The target is zebrafish barrier-to-autointegration factor.

Target sequence: MSSTSQKHKDFVAEPMGEKSVMALAGIGEVLGKRLEEKGFDKAYVVLGQFLVLRKDEELFREWLKDTCGANTKQQGDCYSCLREWCDSFL

Starting nanobody, numbered sequentially along the chain: EVQLVESGGRLVRTGGSLRLSCAASGSTIPDVVMGWFRQAPGKEREVVALIGPLGRPRWHADFVKGRFTISRDNAKNTVYLQMNSLKPEDTAVYYCAALDLPDLKLYWGQGTQVTVSS

Here is the predicted structure of the unmutated complex.
Amino acid sequence: MSSTSQKHKDFVAEPMGEKSVMALAGIGEVLGKRLEEKGFDKAYVVLGQFLVLRKDEELFREWLKDTCGANTKQQGDCYSCLREWCDSFL
Amino acid sequence: EVQLVESGGRLVRTGGSLRLSCAASGSTIPDVVMGWFRQAPGKEREVVALIGPLGRPRWHADFVKGRFTISRDNAKNTVYLQMNSLKPEDTAVYYCAALDLPDLKLYWGQGTQVTVSS
Repeated sequence: MSSTSQKHKDFVAEPMGEKSVMALAGIGEVLGKRLEEKGFDKAYVVLGQFLVLRKDEELFREWLKDTCGANTKQQGDCYSCLREWCDSFL
Repeated sequence: EVQLVESGGRLVRTGGSLRLSCAASGSTIPDVVMGWFRQAPGKEREVVALIGPLGRPRWHADFVKGRFTISRDNAKNTVYLQMNSLKPEDTAVYYCAALDLPDLKLYWGQGTQVTVSS
């Protein structure tokens, strides 16, 4: 059985456009609001962070934890979501 | 659509300093990742520094460690590269680049020549 969430599958199925940061796997209302407060209101702004960190998993996980308090699962879900999206559309 | 215009490249002596500017138009600052790349004759273009749409985080290549600093002024839609302690090895055409995040299109400037003499 796949453990990949429906949220992940939905996000990577198409270009992200103007989707909210909360559309990212691992980012719910609580983390999303924290990210919005720091200017990361759209998924593409978080994509920008991911790219500046050169898509490095460890650096991105640490940034997400430090910025919005993501736990280990949430960090992994968001990283995997962005990485797969990038593989498909970049 | 993003248009980029670099300026500031010139001949400088080893140990000197130089500030490059890249003016961007046609996009809002929160929507753009920006960076500086360089290409020496006969070499592949290489990334020098990157800056996120909100001005952080910033990333610098190891070969410019502590010598170059990328920054941006959102009010002017301009990104800068402050280059200190220049070496002959830094001689290259420096290109500004912008990734427009909503459409994922990569834009390049025309380049500005930096020459560092012994």

Every structure and binding effect described here is computed rather than measured.

Once D31T, P57N and L104A are introduced into the starting design, the predicted interaction strengthens greatly. In CDR2, Asn57 trades proline's broader packing for a hydrogen bond to target Gln49. Thr31 in CDR1 gives up a hydrogen bond to target Tyr44, and Ala104 in CDR3 only grazes target Trp85 and Leu90, where leucine rested. The pose also shifts, so no single edit earns the credit. This design becomes the template, the running best that receives further edits.

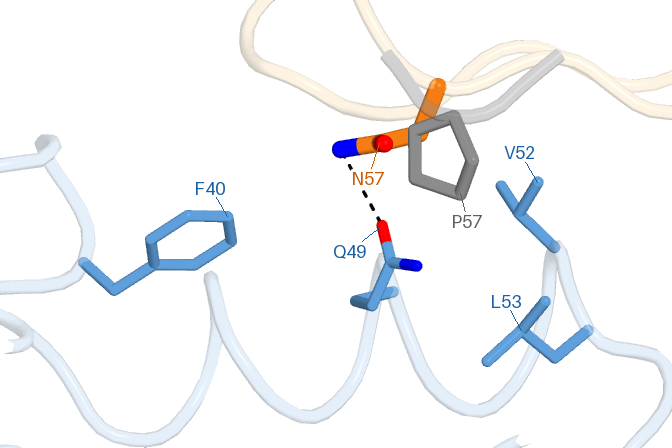
P57N beside target Gln49, Val52 and Leu53, with the old side chain gray, the new one orange and target residues blue. Here and below, any dashes link polar atoms that lie close in one sampled model; the description keeps to bonds found in a majority of the models.

Modeling suggests that R58T, P102L and D103T greatly loosen binding versus the template. Beforehand, Arg58 in CDR2 only brushes target Val52, and the two CDR3 residues have no stable partner. The variant cannot be placed reliably on the target, so contacts do not explain the loss.

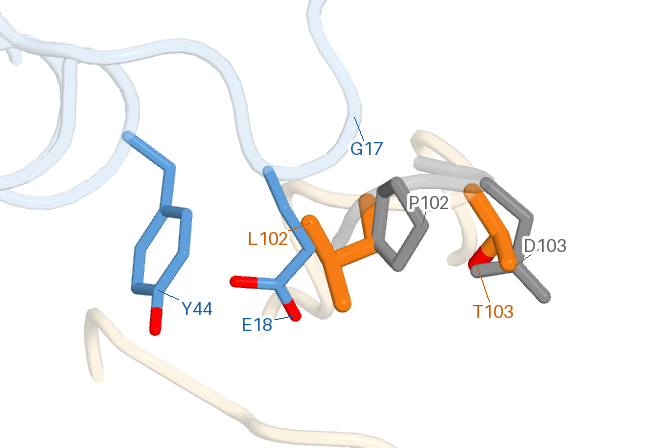
P102L and D103T near target Gly17, Glu18 and Tyr44.

Together, V32F and R58T push predicted binding upward. Phe32 in CDR1 loses valine's contacts with target Tyr44 and Leu47, and Thr58 stays peripheral. The gain may be indirect: binder Thr31 now meets target Tyr44, and binder Pro102 forms a backbone-to-backbone hydrogen bond with target Gly17. Both edits enter the template.

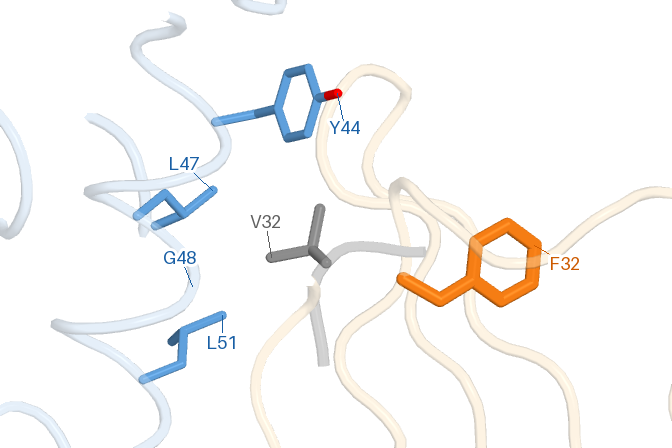
V32F near target Tyr44, Leu47 and Leu51.

If L54S is tested, it should come out far behind the template. Leu54 in CDR2 covers target Gly39, Phe40 and Val45. Serine holds none of them, probably because it is too short and polar for this hydrophobic patch.

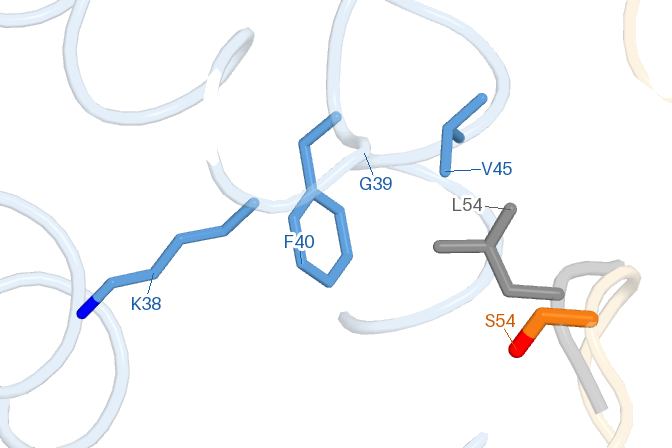
L54S beside target Gly39, Phe40 and Val45.

Introduced into the template, A104W produces a large loss in predicted binding. Binder Ala104 by now sits against target Trp85 and Phe89. Tryptophan reaches target Leu47, Leu51, Trp85 and Leu90, but binder Leu99 and Leu101 lose target Leu90 and Leu47, respectively. The bulky ring seems to displace its CDR3 neighbors.

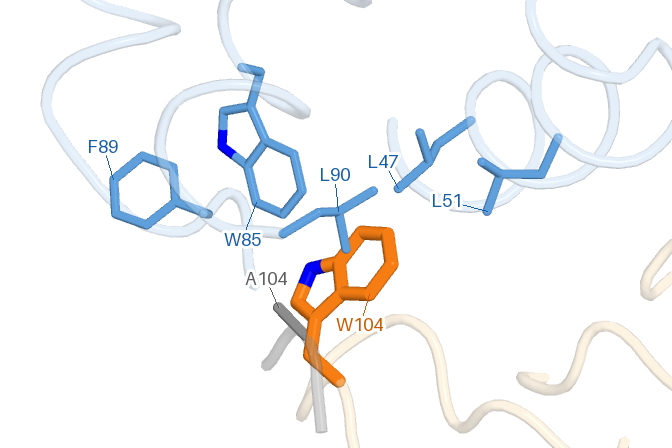
A104W among target Leu47, Leu51, Trp85, Phe89 and Leu90.

Once V33Y and R56V are introduced, the modeled interaction persists essentially unaltered. Tyr33 in CDR1 exchanges target Gly48 for Leu51 and Val52, hydrogen bonding to the Leu51 backbone. Val56 in CDR2 loses arginine's hydrogen bond to the target's Lys38 backbone. These effects may cancel, and the template stays as it is.

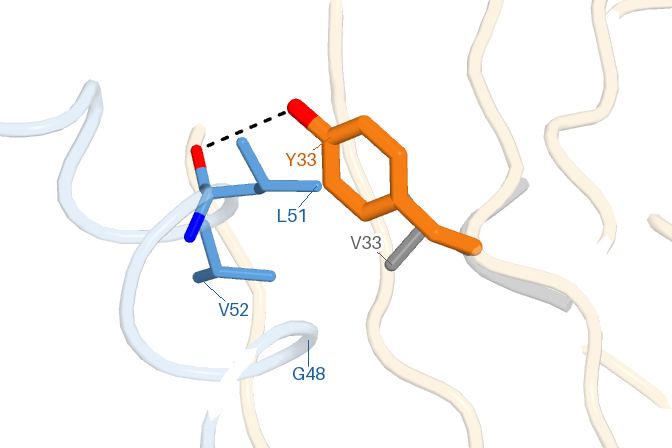
V33Y beside target Gly48, Leu51 and Val52.

The modeled complex suggests that T31V, R56Y and L101I loosen binding sharply. Binder positions 31 and 56 keep their partners, while Ile101 in CDR3 retains target Tyr44 and Leu47 but swaps Gly48 for Met16. CDR2 loses contacts with target Gly39 and Val45. Isoleucine's branching near the backbone might shift the fit, though this trial cannot isolate it.

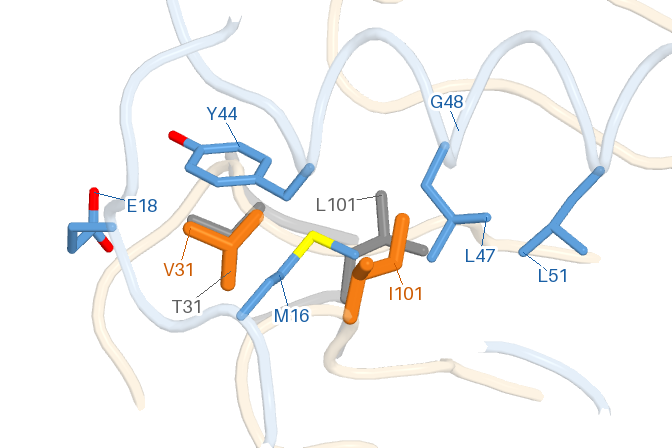
L101I and T31V near target Met16, Tyr44, Leu47 and Gly48.

Basically, N57M pushes predicted binding far downward. The binder's methionine still touches target Gln49 but lacks asparagine's hydrogen bond, and nearby CDR2 contacts with target Gly39 and Val45 lapse. Gln49 appears to need a polar partner.

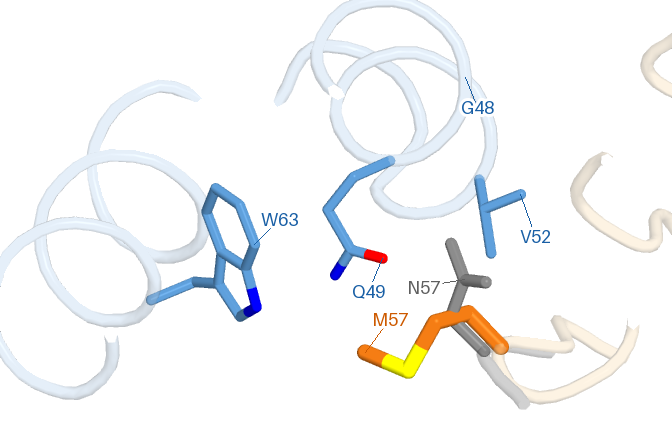
N57M near target Gln49, Val52 and Trp63.

If G52V, R56Y and N57Q are tested together in CDR2, they should trail the template badly. Gln57 keeps the hydrogen bond to target Gln49 without the packing, and Tyr56 lets go of target Lys38. The new valine touches target Val52, which glycine only skimmed, but may prop the loop away, since contacts with target Gly39 and Val45 disappear.

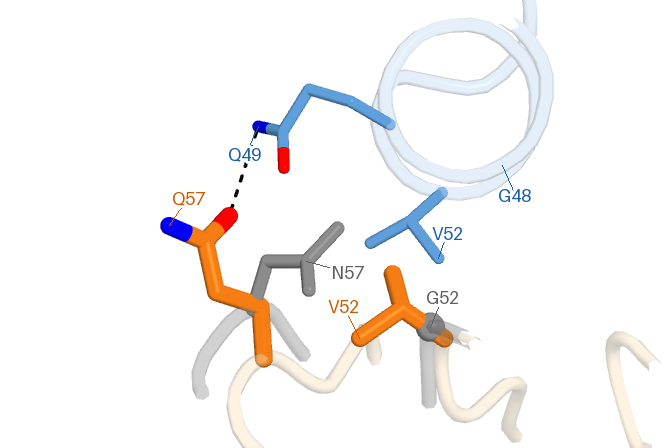
N57Q and G52V beside target Gly48, Gln49 and Val52.

Introduced into the template, W59D and L101Y produce a large predicted loss, leaving no dependable model of the complex. In the template, CDR2's Trp59 lies against target Val52 and Arg54, and binder Leu101 against target Tyr44, Leu47 and Gly48. Aspartate removes a broad aromatic surface and tyrosine adds bulk, so either could be responsible.

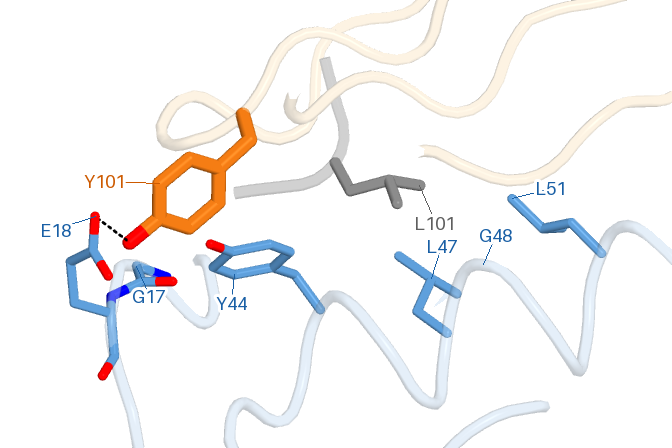
L101Y near target Tyr44, Leu47 and Gly48.

Once T28S, L54S and A104G are introduced, the predicted interaction weakens severely and the binder's placement becomes uncertain. Thr28 in CDR1 has no lasting contact to lose. Likelier causes are the removal of binder Leu54 and of the Ala104 methyl group that meets target Trp85 and Phe89.

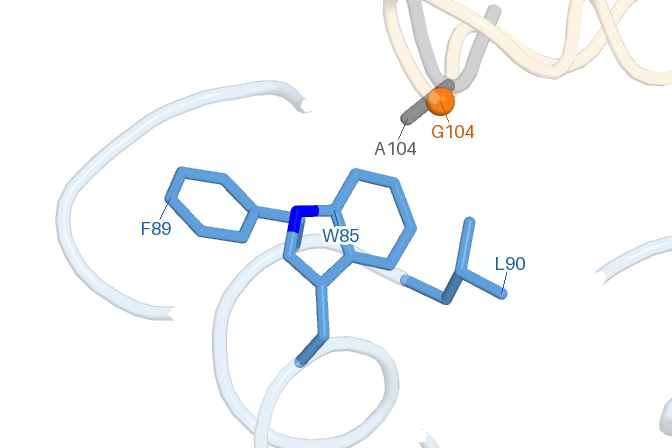
A104G beside target Trp85, Phe89 and Leu90.

The modeled complex suggests that V33L greatly tightens binding. Valine at this CDR1 position touches target Gly48, whereas leucine reaches target Leu51. The extra carbon plausibly allows a better hydrophobic fit, and other contacts are undisturbed. Leu33 joins the template.

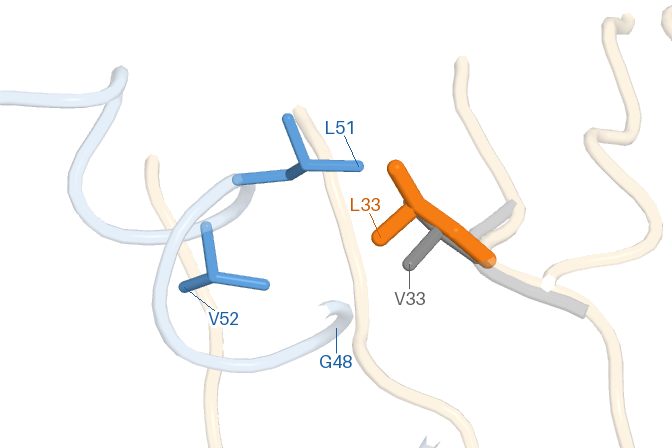
V33L beside target Gly48, Leu51 and Val52.

Together, T28S, L54S and D103T push predicted binding steeply downward. Binder positions 28 and 103 have no stable partners before or after. Ser54 abandons target Gly39, Phe40 and Val45, making it the likeliest cause, though the other edits may contribute.

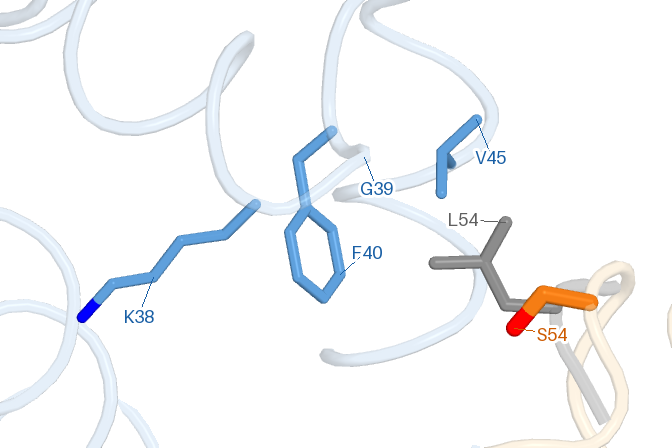
L54S near target Lys38, Gly39, Phe40 and Val45.

If L106K is tested, it should come out slightly ahead of the template. Leu106 in CDR3 makes no lasting contact, but lysine hydrogen bonds to the backbone of target Leu90. That residue ends the chain, so its carboxylate may favor a positive neighbor. The edit is kept.

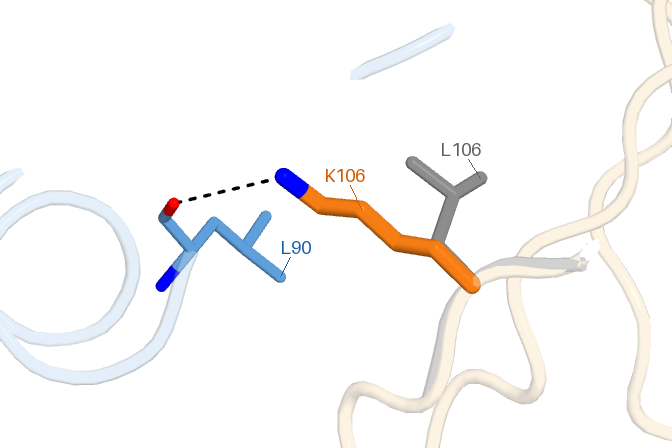
L106K beside target Leu90.

Introduced into the template, G52M produces a loss in predicted binding. Where the binder's glycine hardly reaches the target, methionine spans target Val45, Gly48, Gln49 and Val52. However, binder Pro53 loses target Val45, and binder Leu54 loses target Gly39 and Phe40. Filling this space apparently disrupts more valuable CDR2 packing.

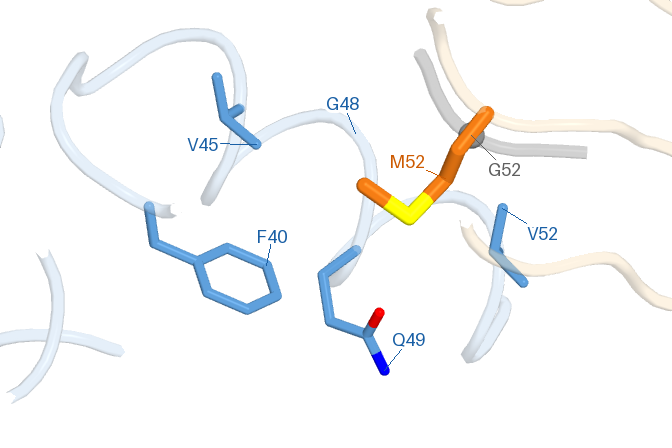
G52M among target Phe40, Val45, Gly48, Gln49 and Val52.

Once P30S, L54S and K105Q are introduced, the computed interaction weakens. Pro30 in CDR1 has only a glancing contact with target Tyr44 to lose, and CDR3 position 105 has no steady partner either way. The damage probably centers on CDR2, where Ser54 leaves the hydrophobic patch and Arg56 loses its bond to target Lys38.

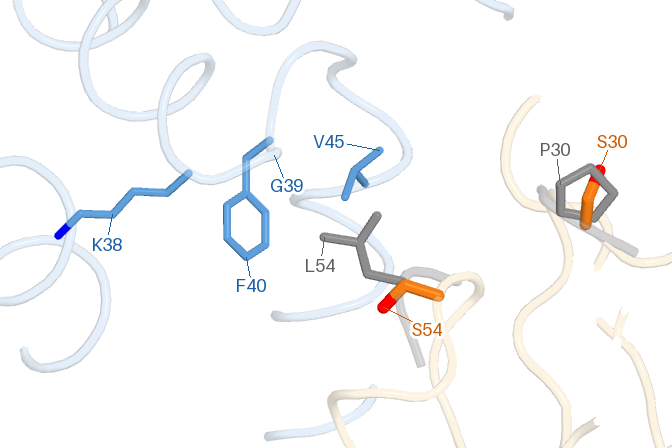
L54S and P30S, shown with target Lys38, Gly39, Phe40 and Val45.

The modeled complex suggests that L54S alone, on the current template, loosens binding slightly. Contacts with target Gly39, Phe40 and Val45 vanish again, while binder Ala104 and Lys106 gain packing against target Trp85 and Leu90. The penalty is milder than before, perhaps because Leu33 and Lys106 now help hold the binder in place.

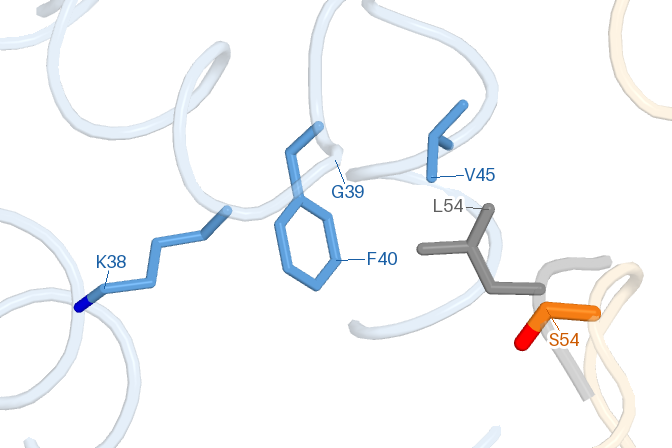
L54S facing target Gly39, Phe40 and Val45.

Basically, pairing L54S with P102L pushes predicted binding far downward. Binder Ser54 loses the same patch, while Leu102 keeps proline's contacts with target Gly17 and Tyr44 and adds Glu18. Since L54S alone costs little on this template, P102L appears harmful in this pairing, possibly because proline's rigidity helps shape CDR3.

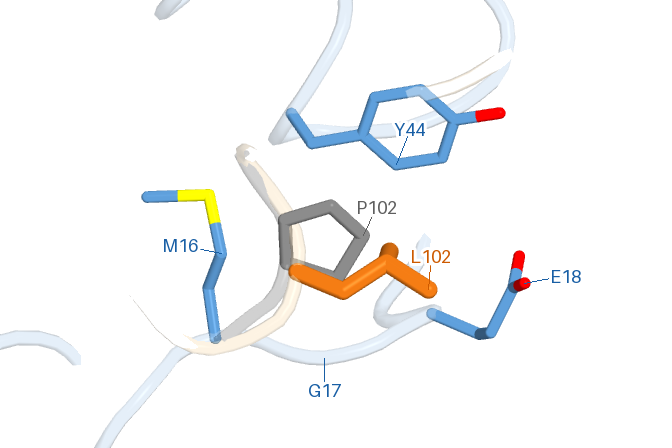
P102L near target Met16, Gly17, Glu18 and Tyr44.

The best design overall carries D31T, V32F, V33L, P57N, R58T, L104A and L106K. It has a confidently modeled interface and is predicted to bind far better than the starting nanobody.

Final sequence: EVQLVESGGRLVRTGGSLRLSCAASGSTIPTFLMGWFRQAPGKEREVVALIGPLGRNTWHADFVKGRFTISRDNAKNTVYLQMNSLKPEDTAVYYCAALDLPDAKKYWGQGTQVTVSS

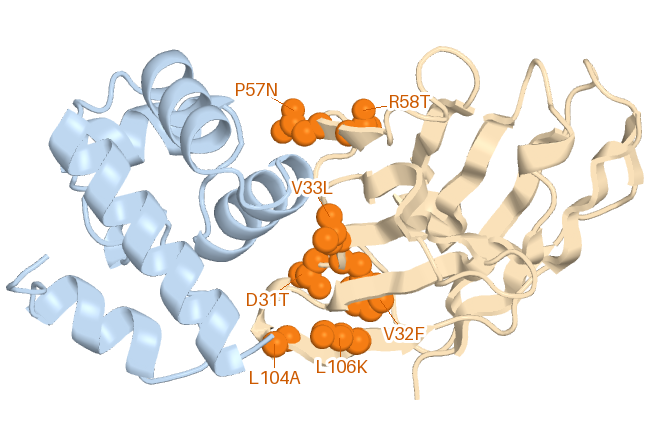
The final complex, with the target pale blue, the binder pale orange and side chains that differ from the start as orange spheres.

The predictions favor a binder that covers the target's helical surface from Tyr44 to Val52 with well-fitted hydrophobic side chains and a few hydrogen bonds. Single edits support leucine at binder position 33 against target Leu51, leucine at 54 over target Gly39, Phe40 and Val45, and asparagine at 57 bonding to target Gln49. Lysine at 106, reaching target Leu90, adds a little.

With less direct evidence, they also favor keeping binder Trp59 against target Val52 and Arg54, binder Leu101 against target Tyr44, Leu47 and Gly48, and binder Pro102 beside target Gly17. Binder positions 52 and 104 fare best as glycine and alanine. The changes to avoid are bulk at those two sites, a small polar residue at 54 and a nonpolar one at 57. Extra contacts tend not to help when they cost neighboring residues their own.